# Antibody Fv mutations against a fungal Arf-GAP domain-containing protein

The target, an Arf-GAP domain-containing protein from Fungi incertae sedis: MSERQSKSVQDRHERMLNEIVKQPGNEHCADCGSKNPRWASYSLGVFLCIRCAGIHRKMGTHISKVKSITMDQWTSEQIEVSSAK

The starting Fv: VH: EVQLQESGPSLVKPSQTLSLTCSVTGDIEFVGRISWIRKFPGNKLEYMGYIGVDGVTYYHPSLKSRISITRDTSKNQYYLQLNSVTTEDTATYYCASGGLAVWGAGTTVTVSS VL: DIVLTQSPATLSVTPGDSVSLSCRASQSVRMLLHWYQQKSHESPRLLIKYALARLSGIPSRFSGSGSGTDFTLSINSVETEDFGMYFCQQRNSRPYTFGGGTKLEIK

Modelled complex:
């Protein structure tokens, strides 16, 4: 059901993520502190640079599930986990 | 690989300013933010604050009125300044990079009247 | 501030024993809980990040578990080089805080 949501819902979700990443504490990669992270762990609720997102992929999905803020589609539940700060 | 080393005085008098330097060598493009952490006698650790790659700082609320974290990117050096020290600031001071995966060796500072 | 309470304060064991070190948070830190080892005269060493992820080069006898408020660091078959201090740290909420530590010492 939710995976077939409209483009307007997905656009709204992307706008929400872009606002969340601007909040204090989210503007730097959680692992290395690089500026302006464009990836996130939607299971851990942290924002990551591309290099650290790659490291998270090697850790395994039982630890961290990552995807791009801009290139992947997000559910409302995943956005809520990423905003819990 | 990134290496960090703290330097500065080992003894500071009360009411003076504590000034420490963190020198960074190696793959400096991957250093990320630099955090300062201190360990008090009795093994209590305190996260003091950081400076990001963009120069934005964060300070522990209890230190905000006395602390300054700065950097000189041309020297790959990061600085901790703590004003108006008391004997309660006696600790081992560390700098650490990124997600605290790389730490300096630490420098012990005694504040004694 | 989020308080991390580590127990026990001291754990005396013989090499070869298996142990569990506890870290409890005063409120949920989700999985944003990290474990450090500090041996005498050394700087802290990151062992486990995000409650579960062992860093490269950390022996497999170290493992982490837990979520939310209750976390455990387990060491299967303690070796002589493992004695020292162990700290948990949360980076869920500012100010970031450490636990009071557990000293692992030889019996």
């Amino acid at each position: 059901m939710s995976e077939r949501q409209s483009k307007s819902v997905q656009d709204r979700h992307e706008r929400m993520l872009n606002e969340i990443v601007k909040q204090p504490g989210n503007e730097h990669c959680a692992d290395c502190g690089s500026k302006n992270p464009r990836w996130a762990s939607y299971s851990l609720g942290v924002f990551l640079c591309i290099r650290c997102a790659g490291i998270h992929r090697k850790m395994g999905t039982h630890i961290s599930k990552v995807k791009s803020i801009t290139m992947d589609q997000w559910t409302s539940e995943q956005i809520e986990v990423s905003s819990a700060k | 690989e990134v290496q960090l080393q703290e330097s500065g005085p080992s003894l500071v008098k009360p009411s003076q300013t504590l000034s420490l330097t963190c020198s960074v060598t190696g793959d400096i493009e991957f250093v990320g933010r630099i955090s300062w952490i201190r360990k008090f006698p009795g093994n209590k650790l305190e996260y003091m604050g950081y400076i990001g790659v963009d120069g934005v700082t964060y300070y522990h609320p209890s230190l905000k009125s006395r602390i300054s974290i700065t950097r000189d990117t041309s020297k790959n050096q990061y600085y901790l300044q703590l004003n108006s020290v008391t004997t309660e600031d006696t600790a081992t001071y560390y700098c650490a990079s990124g997600g605290l995966a790389v730490w300096g060796a630490g420098t012990t500072v005694t504040v004694s009247s | 501030d989020i308080v991390l309470t580590q127990s026990p304060a001291t754990l005396s064991v013989t090499p070869g024993d298996s142990v569990s070190l506890s870290c409890r948070a005063s409120q949920s830190v989700r999985m944003l809980l990290h474990w450090y080892q500090q041996k005498s005269h050394e700087s802290p060493r990151l062992l486990i990040k995000y409650a579960l992820a062992r860093l490269s080069g950390i022996p497999s006898r170290f493992s982490g578990s837990g979520s939310g408020t209750d976390f455990t660091l387990s060491i299967n078959s303690v070796e002589t080089e493992d004695f020292g201090m162990y700290f948990c740290q949360q980076r869920n909420s500012r100010p970031y805080t450490f636990g009071g530590g557990t000293k692992l010492e030889i019996k």

The structures here were predicted, and the binding outcomes were computed from them rather than measured.

## VL CDR2 and target Asp31

The first design was VL p.Tyr50Thr (numbering is sequential along each chain). The tyrosine hydrogen-bonded to target Asp31 and packed against Asp31, Leu44 and His56. The result was predicted to be a much looser binder than the current lead, the starting Fv. No reliable binding pose emerged. Threonine has a hydroxyl too, but probably lacked the reach to replace the ring.

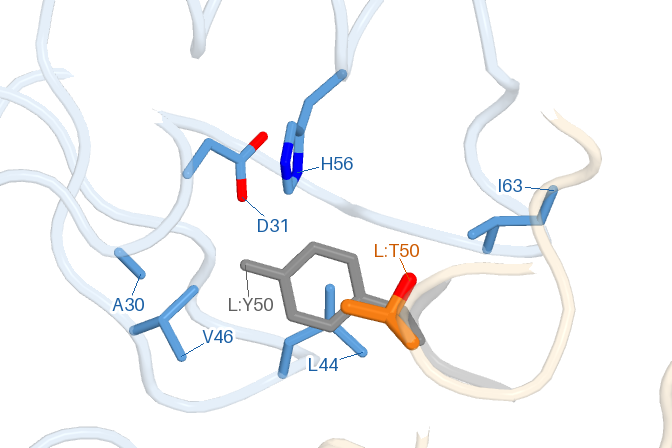
VL p.Tyr50Thr overlaid on the lead's pose near target Asp31, Leu44 and His56, with the old side chain gray, the new one orange and target residues blue. Each close-up shows one of several predicted models, with close polar atoms joined by dashes; some don't hold up in repeat predictions, and the text doesn't count them.

VL p.Tyr50Leu replaced the same ring and its bond to target Asp31. Basically, it pushed predicted binding sharply downward, again without a dependable pose. Leucine can pack but has no side-chain hydrogen-bond donor, so hydrophobic bulk alone seemed insufficient.

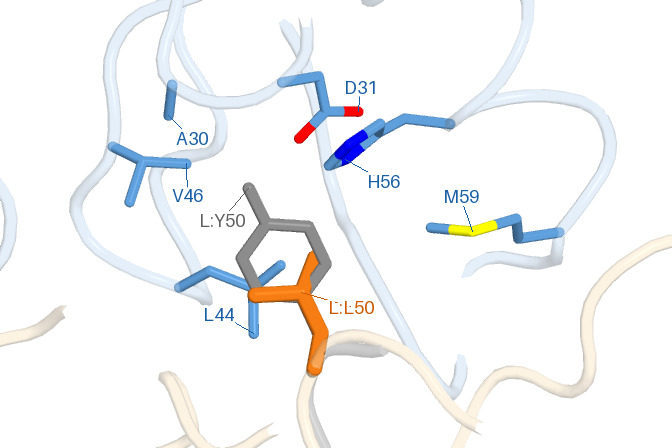
VL p.Tyr50Leu overlaid on the lead's pose near target Asp31, Leu44 and His56.

## The VH loops along target His28 to Lys35

Next came VH p.Arg33Lys + p.Asp54Phe. Arg33 made a backbone-to-backbone hydrogen bond with target Cys32 and rested on Gly33, while Asp54 hydrogen-bonded to target His28 and packed against it and Lys35. The direction for predicted binding was steeply downward, and the complex could not be modelled confidently. Lysine offers fewer donors than arginine, and phenylalanine has no carboxylate, so either could have been responsible.

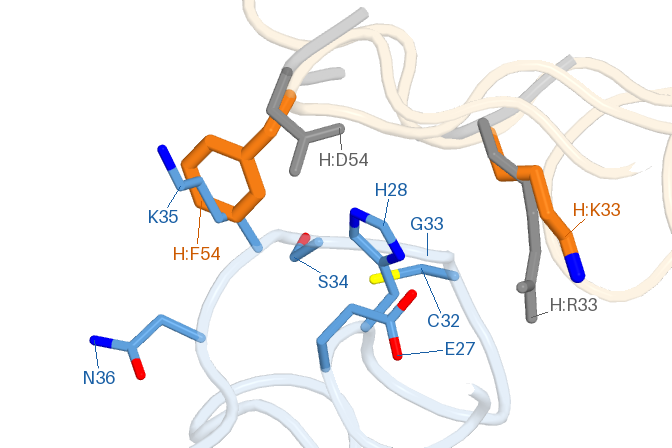
VH p.Arg33Lys + p.Asp54Phe overlaid on the lead's pose near target His28, Cys32, Gly33 and Lys35.

VH p.Gly99Lys changed a CDR3 glycine whose backbone hydrogen-bonded to that of target Asp31. In a word, the prediction was worse. The backbone bond survived and lysine added packing on Asp31, so the contacts did not explain the decline. A long, charged side chain may have been awkward this close to the target's backbone.

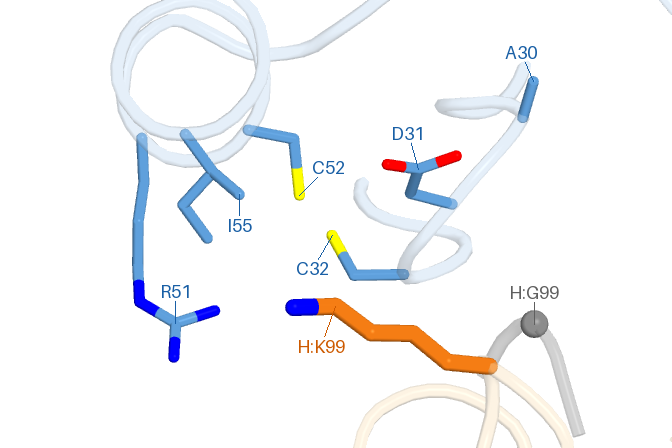
VH p.Gly99Lys beside target Ala30, Asp31 and Cys32.

VH p.Gly99Ala + VL p.Leu32Thr altered that glycine along with a leucine that packed on target Val46. The pair gave a looser predicted binder than the current lead. Alanine kept the backbone bond and packed on target Asp31, but threonine lost Val46 and only grazed Leu44. The lost hydrophobic contact was a plausible cause, though neither mutation was tested alone.

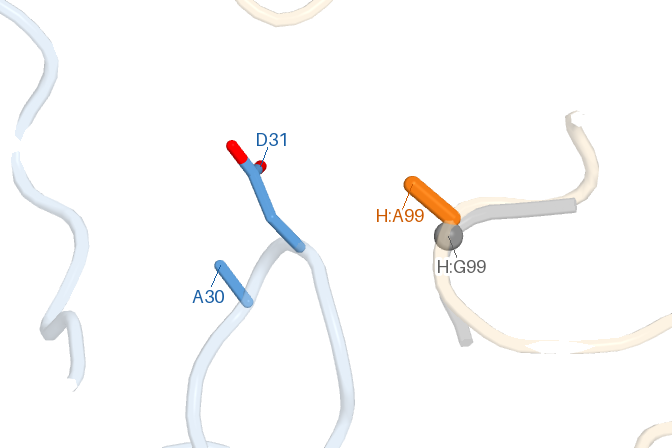
VH p.Gly99Ala beside target Ala30 and Asp31.

## The VL CDRs and VH Asp54

VL p.Tyr50Lys returned to the tyrosine lying against target Asp31, Leu44 and His56. It drove predicted binding far downward and left no trustworthy pose. Lysine could in principle pair with Asp31, but a flexible chain was probably a poor substitute for a flat ring holding its donor in place.

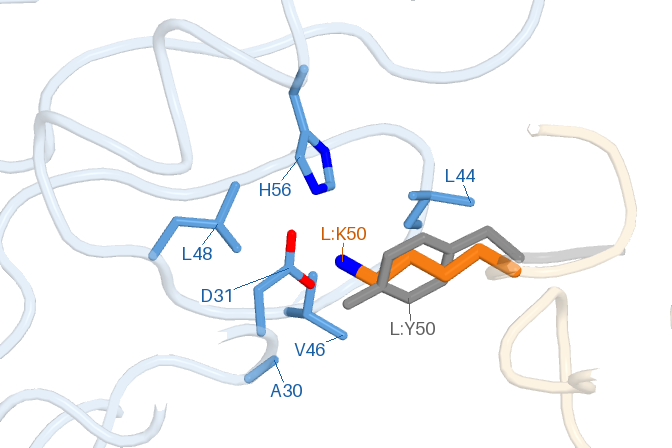
VL p.Tyr50Lys overlaid on the lead's pose near target Asp31, Leu44 and His56.

The next design was VH p.Asp54Ala + VL p.Arg30Tyr + VL p.Leu32His. Asp54 bonded to target His28, Leu32 packed on target Val46, and Arg30 bonded to the backbone of target Gly45 while sitting near the like-charged Lys85. Predicted binding headed strongly downward, with no credible pose. Any relief of charge repulsion was apparently outweighed, but the damage could not be pinned on one mutation.

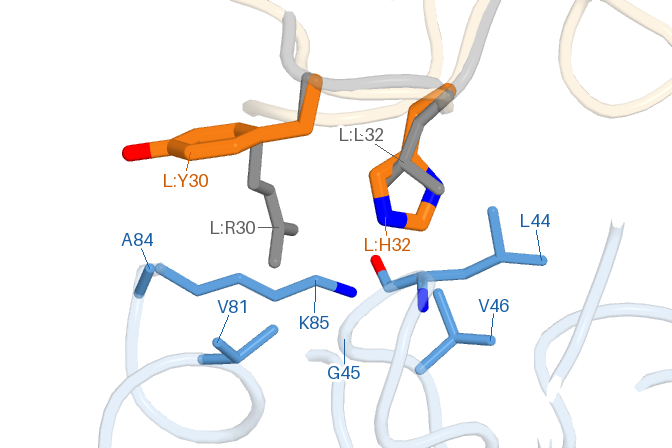
VL p.Arg30Tyr + p.Leu32His overlaid on the lead's pose near target Gly45, Val46 and Lys85.

VH p.Asp54Glu lengthened the acid that contacted target His28 and Lys35 by one methylene. The one-word prediction was worse, and the pose was uncertain. Since the charge was unchanged, the site seemed to care about exactly where the carboxylate sat.

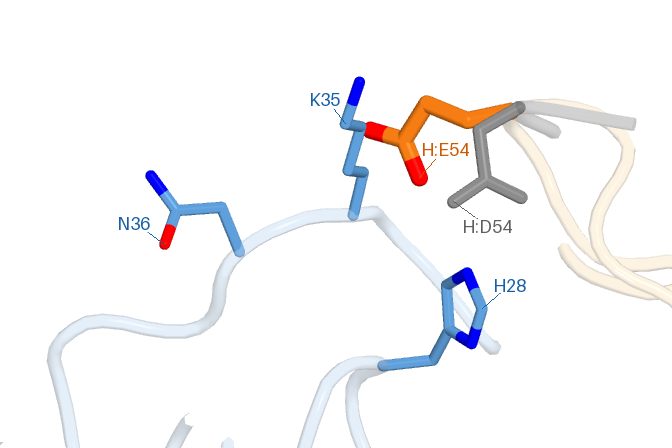
VH p.Asp54Glu overlaid on the lead's pose near target His28 and Lys35.

## The CDR3 loops and the surrounding rim

VH p.Gly99Ser + VL p.Arg91Ser changed the glycine bonded to target Asp31 and an arginine with no consistent target contact. This design was predicted to bind more tightly and became the current lead. VH Ser99 kept the backbone bond and packed on Asp31, while VL Ser91 made no lasting contact either. Lysine and alanine at VH 99 had gained that packing too, so it could not be the whole explanation. A small polar side chain may have fitted better, or removing the arginine may have helped indirectly.

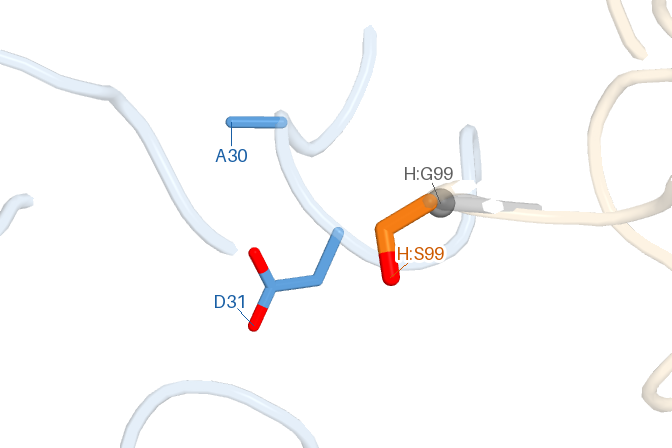
VH p.Gly99Ser beside target Ala30 and Asp31.

On that background came VH p.Gly32Leu + VH p.Gly98Ser + VL p.Leu52Pro. Gly32 brushed target Cys32, Gly98 brushed target Asp31 and Cys32, and Leu52 packed on target Ile63. Basically, the combination sent predicted binding far downward, and no convincing pose was found. Side chains in place of the glycines could have crowded the target, or proline could have distorted VL CDR2.

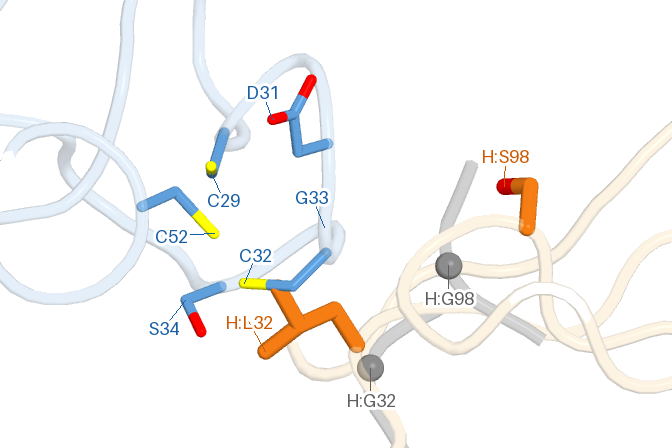
VH p.Gly32Leu + p.Gly98Ser overlaid on the lead's pose near target Asp31 and Cys32.

VH p.Phe30Tyr + VH p.Gly98Arg + VL p.Ala53Val replaced residues that respectively packed on target Arg51, skimmed Asp31 and Cys32, and packed on Met59 and Ile63. The predicted direction was downward. Each new residue kept its predecessor's contacts, and VH Ser99 gained a bond to the backbone of target Ala30. However, VH Arg33 lost its own bond to that backbone and its packing on target Gly33, and VL Leu52 came off target Ile63. The added bulk may have displaced these neighbors.

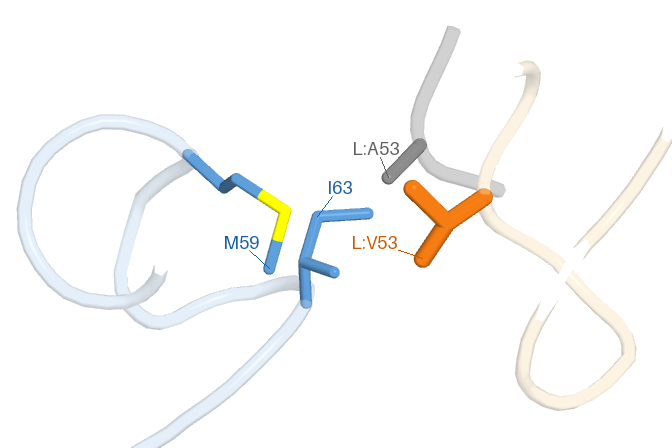
VL p.Ala53Val beside target Met59 and Ile63.

VL p.Tyr50Met + p.Arg94Asp removed the tyrosine that bonded to target Asp31 and packed on Leu44 and His56, plus an arginine that only grazed target Pro24 and Gly25. In short, the prediction was much worse, with no reliable pose. The earlier single mutations made losing the tyrosine the likelier cause, although the charge reversal may have contributed.

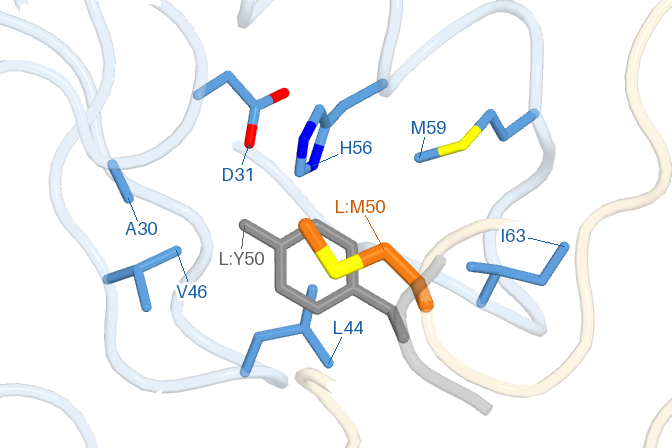
VL p.Tyr50Met near target Asp31, Leu44 and His56.

## VH CDR2 and target His28

VH p.Gly52Thr added a side chain where glycine had only just reached target His28. The result was a tighter predicted binder, and it took over as the current lead. Threonine packed on His28, probably filling a gap. Nearby, VH Arg33 gained a bond to the backbone of target Asp31 and packing on Cys32, while packing on target Lys35 passed from VH Val53 to VH Asp54.

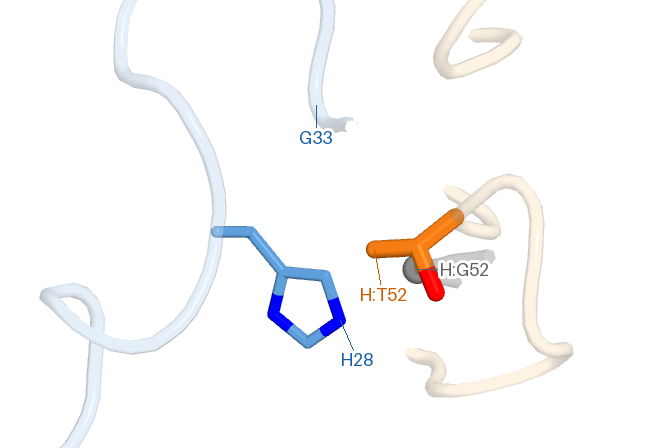
VH p.Gly52Thr beside target His28 and Gly33.

VH p.Phe30Ser + p.Val56Thr + p.Thr57Ile followed. Phe30 packed on target Arg51, Val56 packed on target His28, and Thr57 had no persistent contact. Together they pushed predicted binding upward and were carried forward. Thr56, about the size of valine, kept the packing and added a hydrogen bond to His28, though VH Asp54 stopped packing on that histidine. Neither Ser30 nor Ile57 held a target contact. The new bond was the most visible explanation, but no design isolated it.

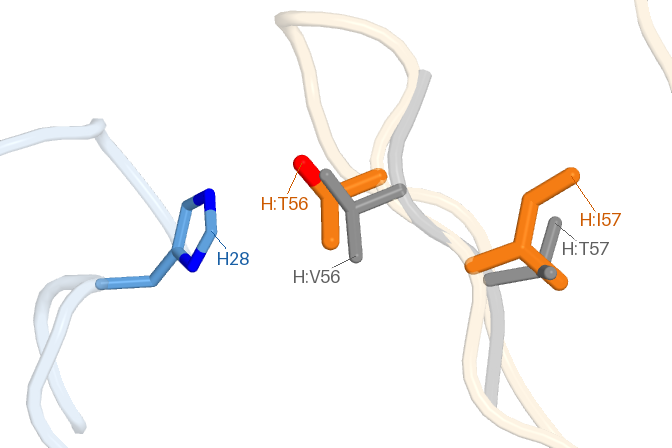
VH p.Val56Thr + p.Thr57Ile shown with target His28.

## The CDR1 arginines and the edge near target Lys85

The next design was VH p.Arg33Pro + VL p.Arg30Thr + VL p.Leu52Ile. By now, Arg33 hydrogen-bonded along the target backbone from Cys29 to Cys32, Arg30 bonded to the backbone of target Leu44, Gly45, Val81 and Ala84, and Leu52 packed on target Ile63. Predicted binding went steeply downward, and the model could not place the Fv with confidence. Proline lacks even a backbone NH and threonine is short, so dismantling these networks probably mattered, although the three effects were not separated.

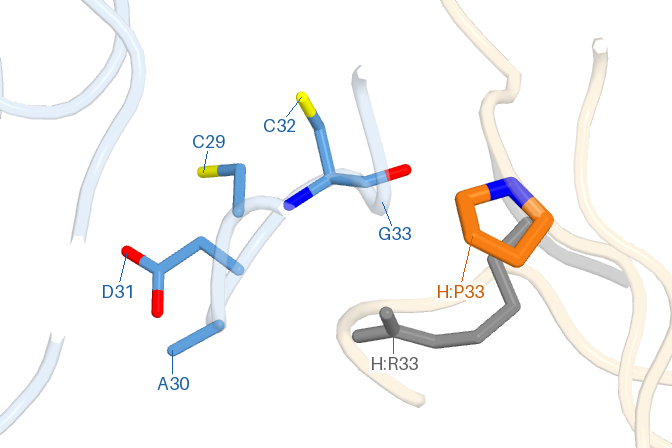
VH p.Arg33Pro overlaid on the lead's pose near target Cys29, Ala30, Asp31 and Cys32.

VL p.Asn92Lys changed a residue in only glancing contact with target Lys85. In a word, the prediction was neutral, and the current lead stayed. The new lysine was just as distant, which probably left the like charges room to avoid each other.

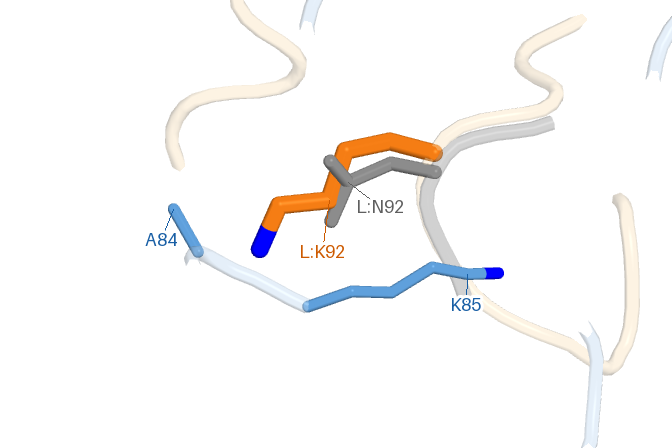
VL p.Asn92Lys beside target Ala84 and Lys85.

## What this target wants from a binder

The best design carried VH p.Phe30Ser + p.Gly52Thr + p.Val56Thr + p.Thr57Ile + p.Gly99Ser and VL p.Arg91Ser. It had a confidently modelled interface and was predicted to bind far better than the starting Fv.

Its sequence: VH: EVQLQESGPSLVKPSQTLSLTCSVTGDIESVGRISWIRKFPGNKLEYMGYITVDGTIYYHPSLKSRISITRDTSKNQYYLQLNSVTTEDTATYYCASGSLAVWGAGTTVTVSS VL: DIVLTQSPATLSVTPGDSVSLSCRASQSVRMLLHWYQQKSHESPRLLIKYALARLSGIPSRFSGSGSGTDFTLSINSVETEDFGMYFCQQSNSRPYTFGGGTKLEIK

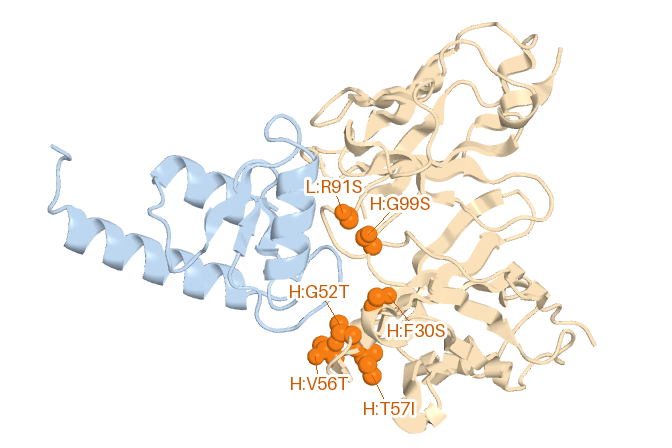
The whole final complex, with the target pale blue, the Fv pale orange and side chains that differ from the start as orange spheres.

The predictions favored building around the target loop from His28 to Lys35. At VL 50 they favored tyrosine, which bonded to target Asp31 while covering Leu44 and His56. Around target His28 they favored compact polar residues: threonine at VH 52 and 56, and aspartate at VH 54, which also formed a salt bridge with target Lys35. Serine at VH 99 lay against target Asp31, though it was only tested alongside VL Ser91.

Arginines at VH 33 and VL 30 bonded to exposed target backbone, while VL Met31, Leu32, Leu52 and Ala53 covered the hydrophobic target residues Leu44, Val46 and Ile63. Evidence for keeping these came from modelled contacts and combined mutations, so it was less direct.

The predictions argued against replacing VL Tyr50, lengthening or neutralizing VH Asp54, and putting lysine at VH 99. More tentatively, they disfavored enlarging VH Gly32 or Gly98 and introducing proline into contacting loops. VH 30, VH 57, VL 91 and VL 92 appeared to tolerate change.